# Nanobody variants against ribonuclease P protein

The target was the ribonuclease P protein component from Alicyclobacillaceae.

Target sequence: MQSQHRLKDSRDFRRVFRKGKSFASGRLVLYYCDNRVARVRVGFSISRKVGKAVVRNRLKRLLRAIFQRWLDELGDQPLDIVVVCRANAADADFHDLEREVERLLKKAKLLPQEAGDERP

Starting nanobody (numbered sequentially, not by an antibody scheme): DVQLVESGGGLVQAGGSLRLSCAASGFSISDYRMYWGRQAPGKGREWVSFIDGSDGYTAYASSVKGRFTISRDNAKNTLYLQMNNLKPEDTALYYCAKVEFLIRGRQVSWGQGTQVTVSS

The predicted pose of the binder on its target:
Amino acid sequence: MQSQHRLKDSRDFRRVFRKGKSFASGRLVLYYCDNRVARVRVGFSISRKVGKAVVRNRLKRLLRAIFQRWLDELGDQPLDIVVVCRANAADADFHDLEREVERLLKKAKLLPQEAGDERP
Amino acid sequence: DVQLVESGGGLVQAGGSLRLSCAASGFSISDYRMYWGRQAPGKGREWVSFIDGSDGYTAYASSVKGRFTISRDNAKNTLYLQMNNLKPEDTALYYCAKVEFLIRGRQVSWGQGTQVTVSS
């Protein structure tokens, strides 16, 4: 995932948690709010409660790959997204996370859907 | 009942200027982030500019920065886009939008748009 689409600054994570909206799934919580940087940015929050560094790095790699596939759908929206792993995400595979990410993006209405407001 | 009505489009030669208007009703534009977006034939919808309701902060897509200026008149509940130094690639349907982050997710309300055609 390109650096320009990665949320890195701890102040931006705190802003998203403080001001953003959230939706939960079985293993993930998705936070989102608007930003002022003219592009979508995605960050991941995986606490030590989820597992050791090997587990946390594996989950981060999986989630980055999943969101890379969604970047075209998310477009150039000035939107910050933070995905939080719950403890039970530790043993999730790619397909588990992919399904849950898609569900969360749809719940938040961040994807183009059959609604009048996104039609050309 | 939310309504957004764009006007001010037309045919203009390259290098020319146009000023678009978006009359809003059913809500106060000063309470929301308001957008100008555009859609060229055969292309997806892209955002062009936004102005934040809280403090009037403005941002622009890189393709229009320095040429377009977003503004508003809160007393008239009207959003504006001043477009200078127009280019053929600016040819598109231009529309304004209101974005909300609701419990049910992100909601975008669009106007019907006003056509801008830039001839070479």

All structures and binding effects here were computed, and confirming them would take experiments.

1. Adding Ser54→Trp to the binder was predicted to make binding much weaker. Ser54, in CDR2, had only grazed target Arg36, and the variant could not be placed reliably on the target. The bulky indole may have been hard to accommodate so close to that arginine. The starting design was kept.

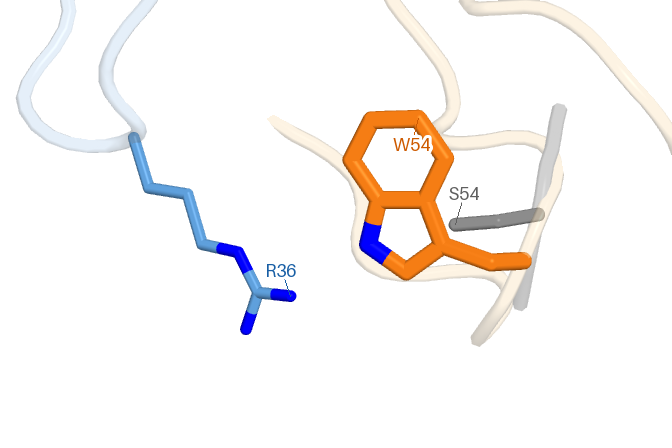
Ser54→Trp near target Arg36, with the old side chain in gray, the new one in orange and the target in blue. These views use one predicted model apiece and draw its polar contacts as dashes; a bond that most other predictions lack is treated as absent in the text.

2. After Tyr57→Arg, the predicted affinity was far lower. The CDR2 tyrosine had rested against target Arg36, and no dependable binding mode emerged without it. Replacing a ring with a positive charge probably removed packing and repelled Arg36 as well.

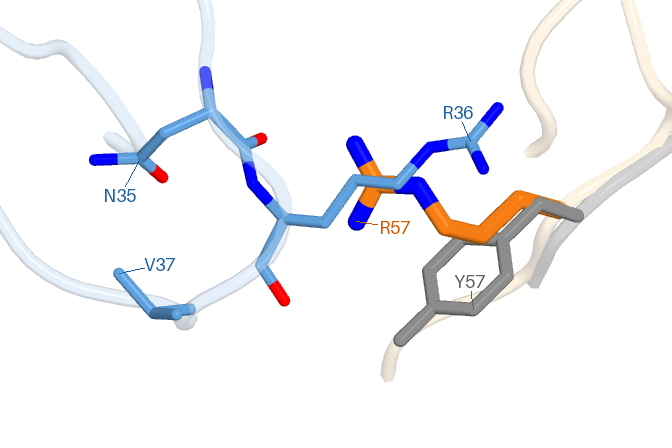
Tyr57→Arg, overlaid on the earlier pose, with target Asn35, Arg36 and Val37.

3. According to the structural model, Arg106→Tyr greatly decreased binding. In CDR3, Arg106 had hydrogen-bonded to target Gln77, made a backbone-to-backbone hydrogen bond with Ala108, and lain against Lys109 and Leu110. The variant's position was uncertain, perhaps because a rigid ring could not follow the path of the long, flexible arginine.

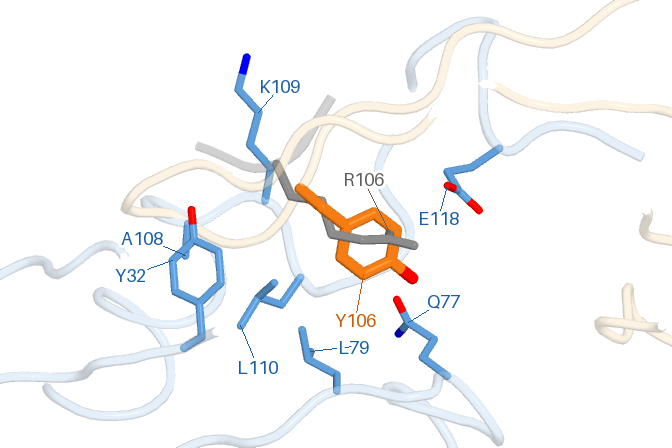
Arg106→Tyr, overlaid on the earlier pose, with target residues including Gln77, Ala108, Lys109 and Leu110.

4. Here Arg33→Glu + Asp55→Met was examined, and predicted binding was sharply diminished. Arg33 in CDR1 had formed a salt bridge with target Asp34 and a hydrogen bond to the Asn35 backbone, while Asp55 in CDR2 had paired with target Arg36. No convincing complex remained. Both mutations removed a complementary charge, so either could have been responsible.

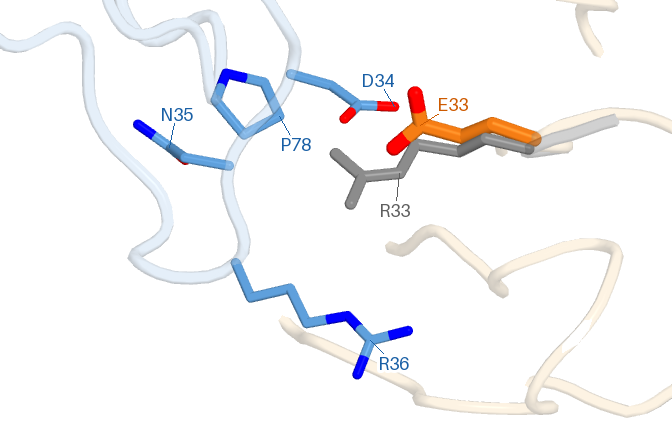
Arg33→Glu, overlaid on the earlier pose, with target Asp34, Asn35, Arg36 and Pro78.

5. Adding Tyr57→Ala + Phe101→Tyr was expected to weaken binding greatly. Alanine removed the ring beside target Arg36. Tyrosine added a hydroxyl to a CDR3 ring that had contacted target Lys21, Tyr32, Cys33, Asp34 and Leu79. The variant had no reliable placement, and the two effects could not be separated.

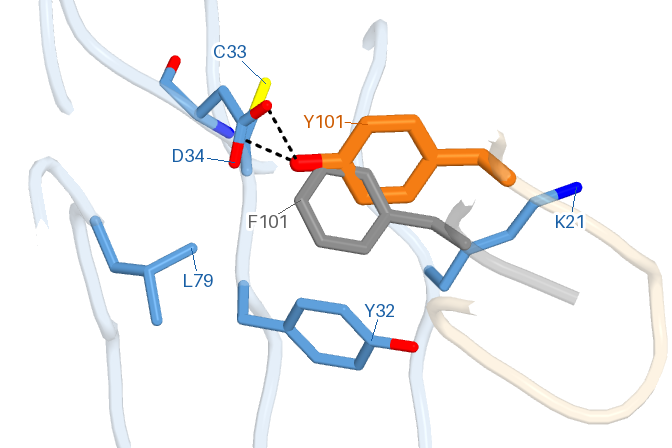
Phe101→Tyr with target Lys21, Tyr32, Cys33, Asp34 and Leu79.

6. After Tyr57→Ile, the computed affinity was much lower. The tyrosine's contact with target Arg36 gave way to a poorly defined complex. Hydrophobicity alone seemed insufficient here: a branched side chain lacks the flat aromatic face that suits an arginine.

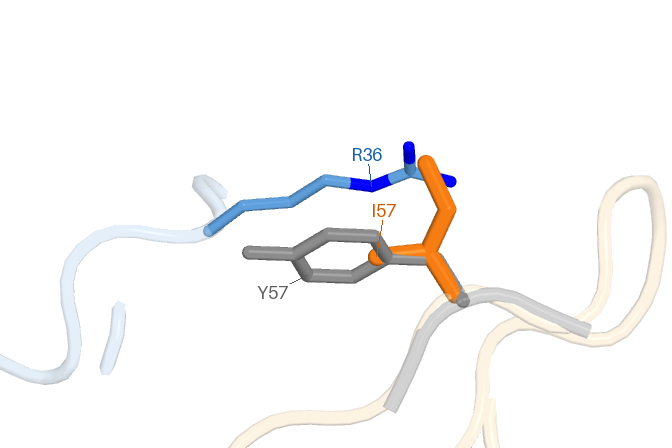
Tyr57→Ile, overlaid on the earlier pose, with target Arg36.

7. According to the structural model, Leu102→Asp increased binding. The CDR3 leucine had only brushed target Tyr32, and the aspartate lightly touched both Tyr32 and Lys21. Elsewhere, binder Asp52 gained packing against target Arg36. An acid may have suited this peripheral site near a lysine, although no salt bridge appeared there. This variant became the best design so far.

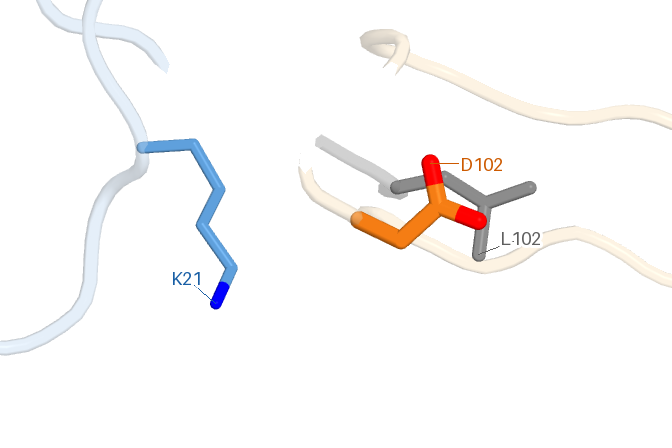
Leu102→Asp with target Lys21.

8. Here Asp102→Pro was examined, and modelled binding was greatly diminished. Proline kept only a faint contact with target Lys21. The binder actually gained contacts elsewhere, from Arg106 to target Tyr32 and Leu79 and from Trp110 to target Asp117, so the contacts did not explain the drop. Lost charge or a constrained loop may have mattered. Asp102 stayed.

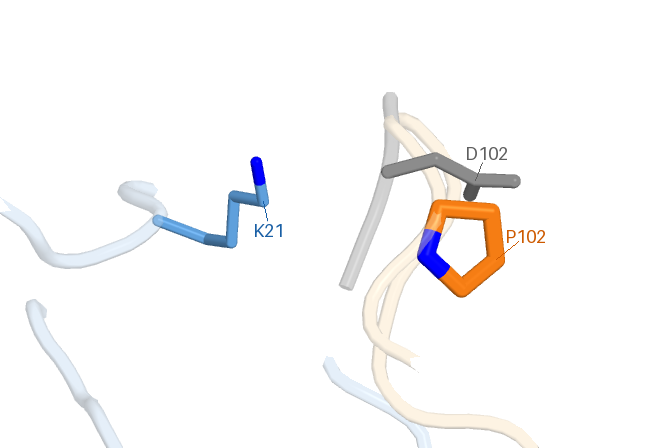
Asp102→Pro with target Lys21.

9. Adding Tyr35→Phe was predicted to make binding far weaker. Tyr35, in CDR1, had packed against target Pro78, and removing just its hydroxyl left the binder without a trustworthy position. That packing did not account for so large an effect, though the polar group may have helped organize the binder's own surface.

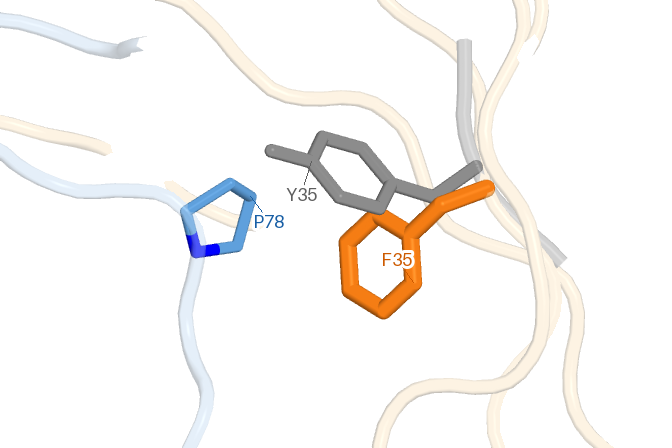
Tyr35→Phe with target Pro78.

10. After Gly105→Ala, the predicted affinity fell steeply. This CDR3 glycine had lain in light contact with target Phe23, Tyr32, Lys107 and Ala108, and the variant gave no credible complex. There may have been no room for a methyl group, or the loop may have needed backbone angles that favor glycine.

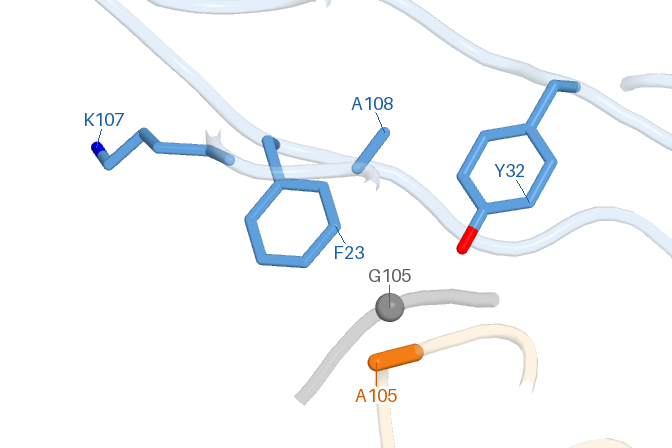
Gly105→Ala with target Phe23, Tyr32, Lys107 and Ala108.

11. According to the structural model, Asp52→Tyr strongly decreased binding. Asp52, in CDR2, had packed against target Arg36 and formed a salt bridge with it, while also lying near the like-charged target Asp34. With tyrosine the binding mode was unresolved, suggesting that the salt bridge was worth more than any relief from repulsion.

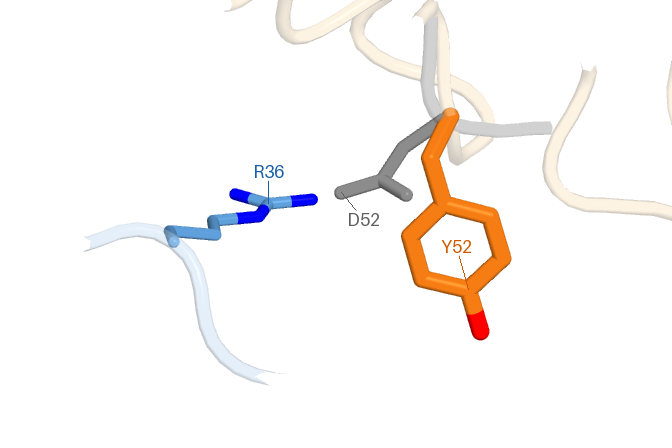
Asp52→Tyr, overlaid on the earlier pose, with target Arg36.

12. Here Tyr57→Asn + Arg106→Ala was examined, and computed binding was much diminished. In the best design so far, Tyr57 lay against target Arg36 and hydrogen-bonded to its backbone, while Arg106 engaged target Gln77, Ala108 and Leu110. Shortening both side chains left no dependable pose, and their separate contributions were unknown.

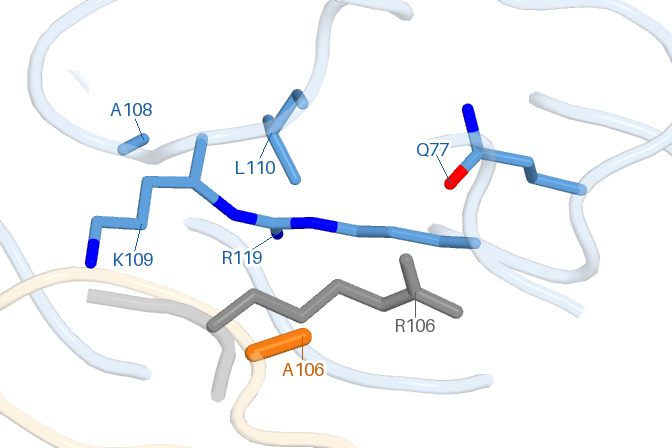
Arg106→Ala with target Gln77, Ala108, Lys109, Leu110 and Arg119.

13. Adding Tyr35→Trp was expected to leave binding about the same. Tyrosine's packing on target Pro78 was lost, tryptophan found no steady partner, and the binder shifted. Its Trp47 and Arg106 lost hydrogen bonds to the backbones of target Asp76 and Ala108, respectively, and its Phe101 left target Leu79. In exchange, binder Phe50 met target Arg36, and Arg106 gained hydrogen bonds with target Tyr32 and Lys109. These changes apparently balanced, and Tyr35 was retained.

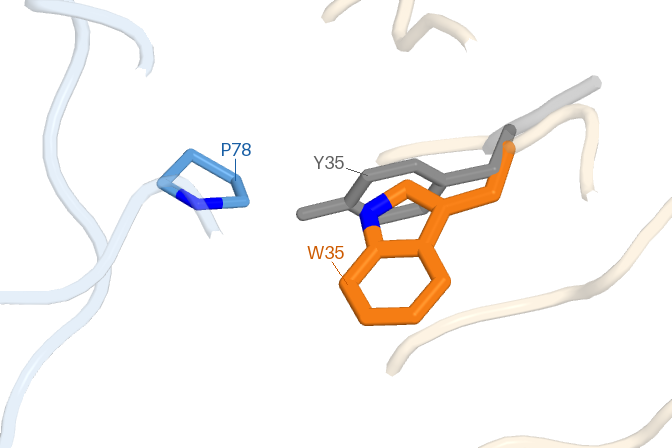
Tyr35→Trp with target Pro78.

14. After Asp52→Gly, the modelled affinity was far lower. Glycine offered nothing to pair with target Arg36, and the binder could not be positioned with confidence. Since both a tiny and a large replacement had fared poorly, the missing carboxylate was a likelier cause than size.

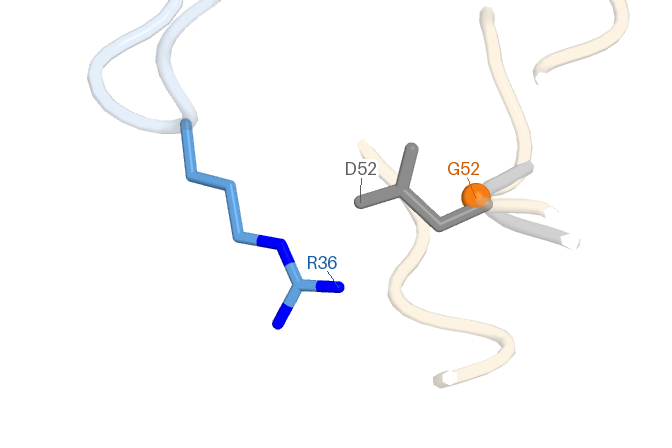
Asp52→Gly, overlaid on the earlier pose, with target Arg36.

15. According to the structural model, Tyr57→Phe + Ile103→Asp increased binding. Phe57 kept the packing against target Arg36 without the hydrogen bond, suggesting that the ring was the important part. In CDR3, Asp103 only skimmed target Phe23, as isoleucine had, and binder Phe101 lost its packing on target Lys21. These contacts did not explain the gain, and neither mutation was tested alone. Both were carried forward.

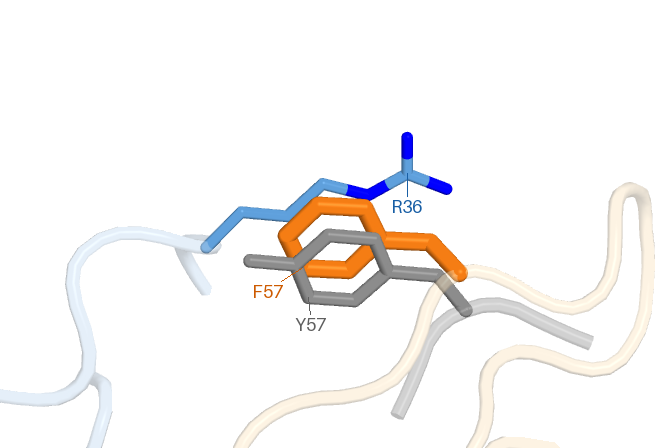
Tyr57→Phe with target Arg36.

16. Here Phe101→Asp was examined, and predicted binding was enhanced. Phenylalanine had packed against target Tyr32, Cys33, Asp34 and Leu79, whereas aspartate contacted Lys21 and Tyr32 and hydrogen-bonded to the latter. Binder Arg106 also gained a backbone hydrogen bond to target Tyr32 and a salt bridge with target Asp34. The smaller residue may have made room for that arginine, whose charge could offset the closeness of Asp101 to target Asp34. This variant became the best design so far.

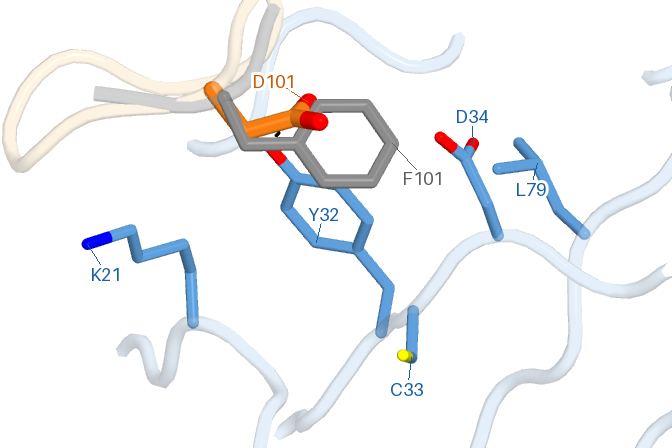
Phe101→Asp with target Lys21, Tyr32, Cys33, Asp34 and Leu79.

17. Adding Asp52→Trp was predicted to make binding much weaker. Tryptophan packed against target Asp34 and Arg36 but could not keep the salt bridge to Arg36. Binder Arg33 lost its hydrogen bond to target Asn35, and binder Tyr35 left target Pro78. Neither a regained hydrogen bond from binder Arg106 to target Gln77 nor the separation of Arg33 from target Arg36 appeared to compensate.

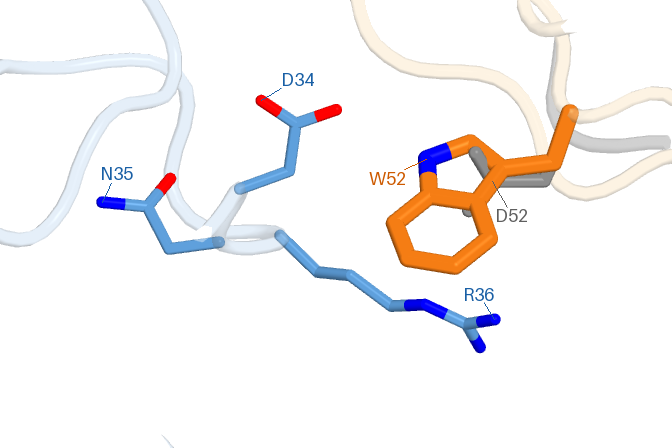
Asp52→Trp with target Asp34, Asn35 and Arg36.

18. After Arg106→Ile, the computed affinity was much lower. By now binder Arg106 packed against target Tyr32, Leu79, Lys109 and Leu110, paired with Asp34, and used its backbone to hydrogen-bond to Tyr32 and Ala108. Isoleucine gave no well-defined complex, probably because it lacked both the reach and the charge.

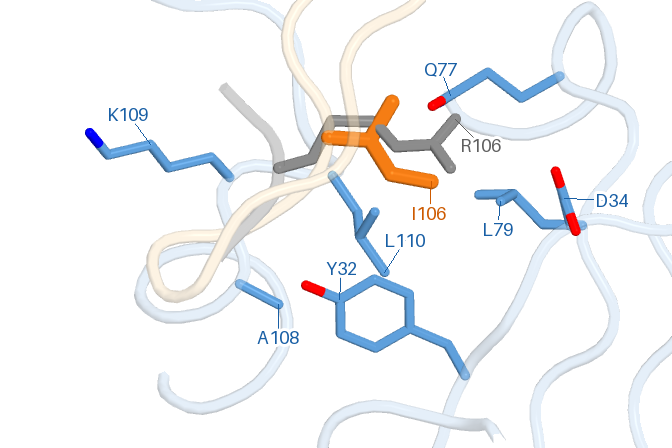
Arg106→Ile with target residues including Tyr32, Asp34, Leu79, Ala108 and Leu110.

19. According to the structural model, Gly105→Ser + Arg106→Asn greatly decreased binding. Serine added a side chain beside target Phe23, Tyr32, Lys107 and Ala108, and asparagine removed the charge that had paired with target Asp34. The binder's placement became uncertain. Either mutation could have sufficed, given the earlier single substitutions at these positions, and neither was kept.

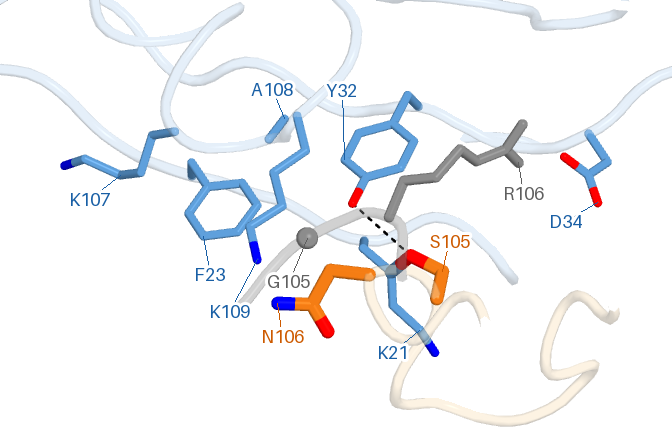
Gly105→Ser + Arg106→Asn with target residues including Phe23, Tyr32, Asp34, Lys107 and Ala108.

The best design overall was variant 16, which carried Tyr57→Phe + Phe101→Asp + Leu102→Asp + Ile103→Asp. Its interface was modelled with confidence, and its predicted binding was far better than that of the starting design.

Final sequence: DVQLVESGGGLVQAGGSLRLSCAASGFSISDYRMYWGRQAPGKGREWVSFIDGSDGFTAYASSVKGRFTISRDNAKNTLYLQMNNLKPEDTALYYCAKVEDDDRGRQVSWGQGTQVTVSS

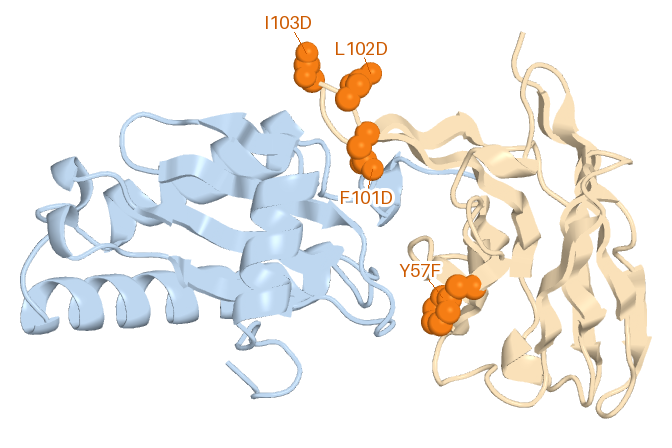
The final complex, with the target in pale blue, the binder in pale orange and the side chains that differ from the start as orange spheres.

The predictions favored a binder that matched the neighboring charges of target Asp34 and Arg36. Arg36 was best served by acids at binder positions 52 and 55 and an aromatic ring at 57, while Asp34 paired with binder Arg33 and Arg106. The long side chain of Arg106 also lay against target Tyr32, Leu79, Lys109 and Leu110. The evidence was firmest for positions 52, 57 and 106, since 33 and 55 were only changed together.

Binder Tyr35, Trp47 and Phe50 provided an aromatic surface for target Pro78, although the last two were never varied. In CDR3, the predictions favored aspartate at 101 and 102, near target Lys21 and Tyr32, and glycine at 105. Aspartate at 103 was supported only in combination with Phe57.

The changes to avoid, as far as these predictions went, were removing the charge at 52 or 106, placing a non-aromatic residue at 57, and introducing tryptophan at 54, proline at 102, phenylalanine at 35 or even a small side chain at 105.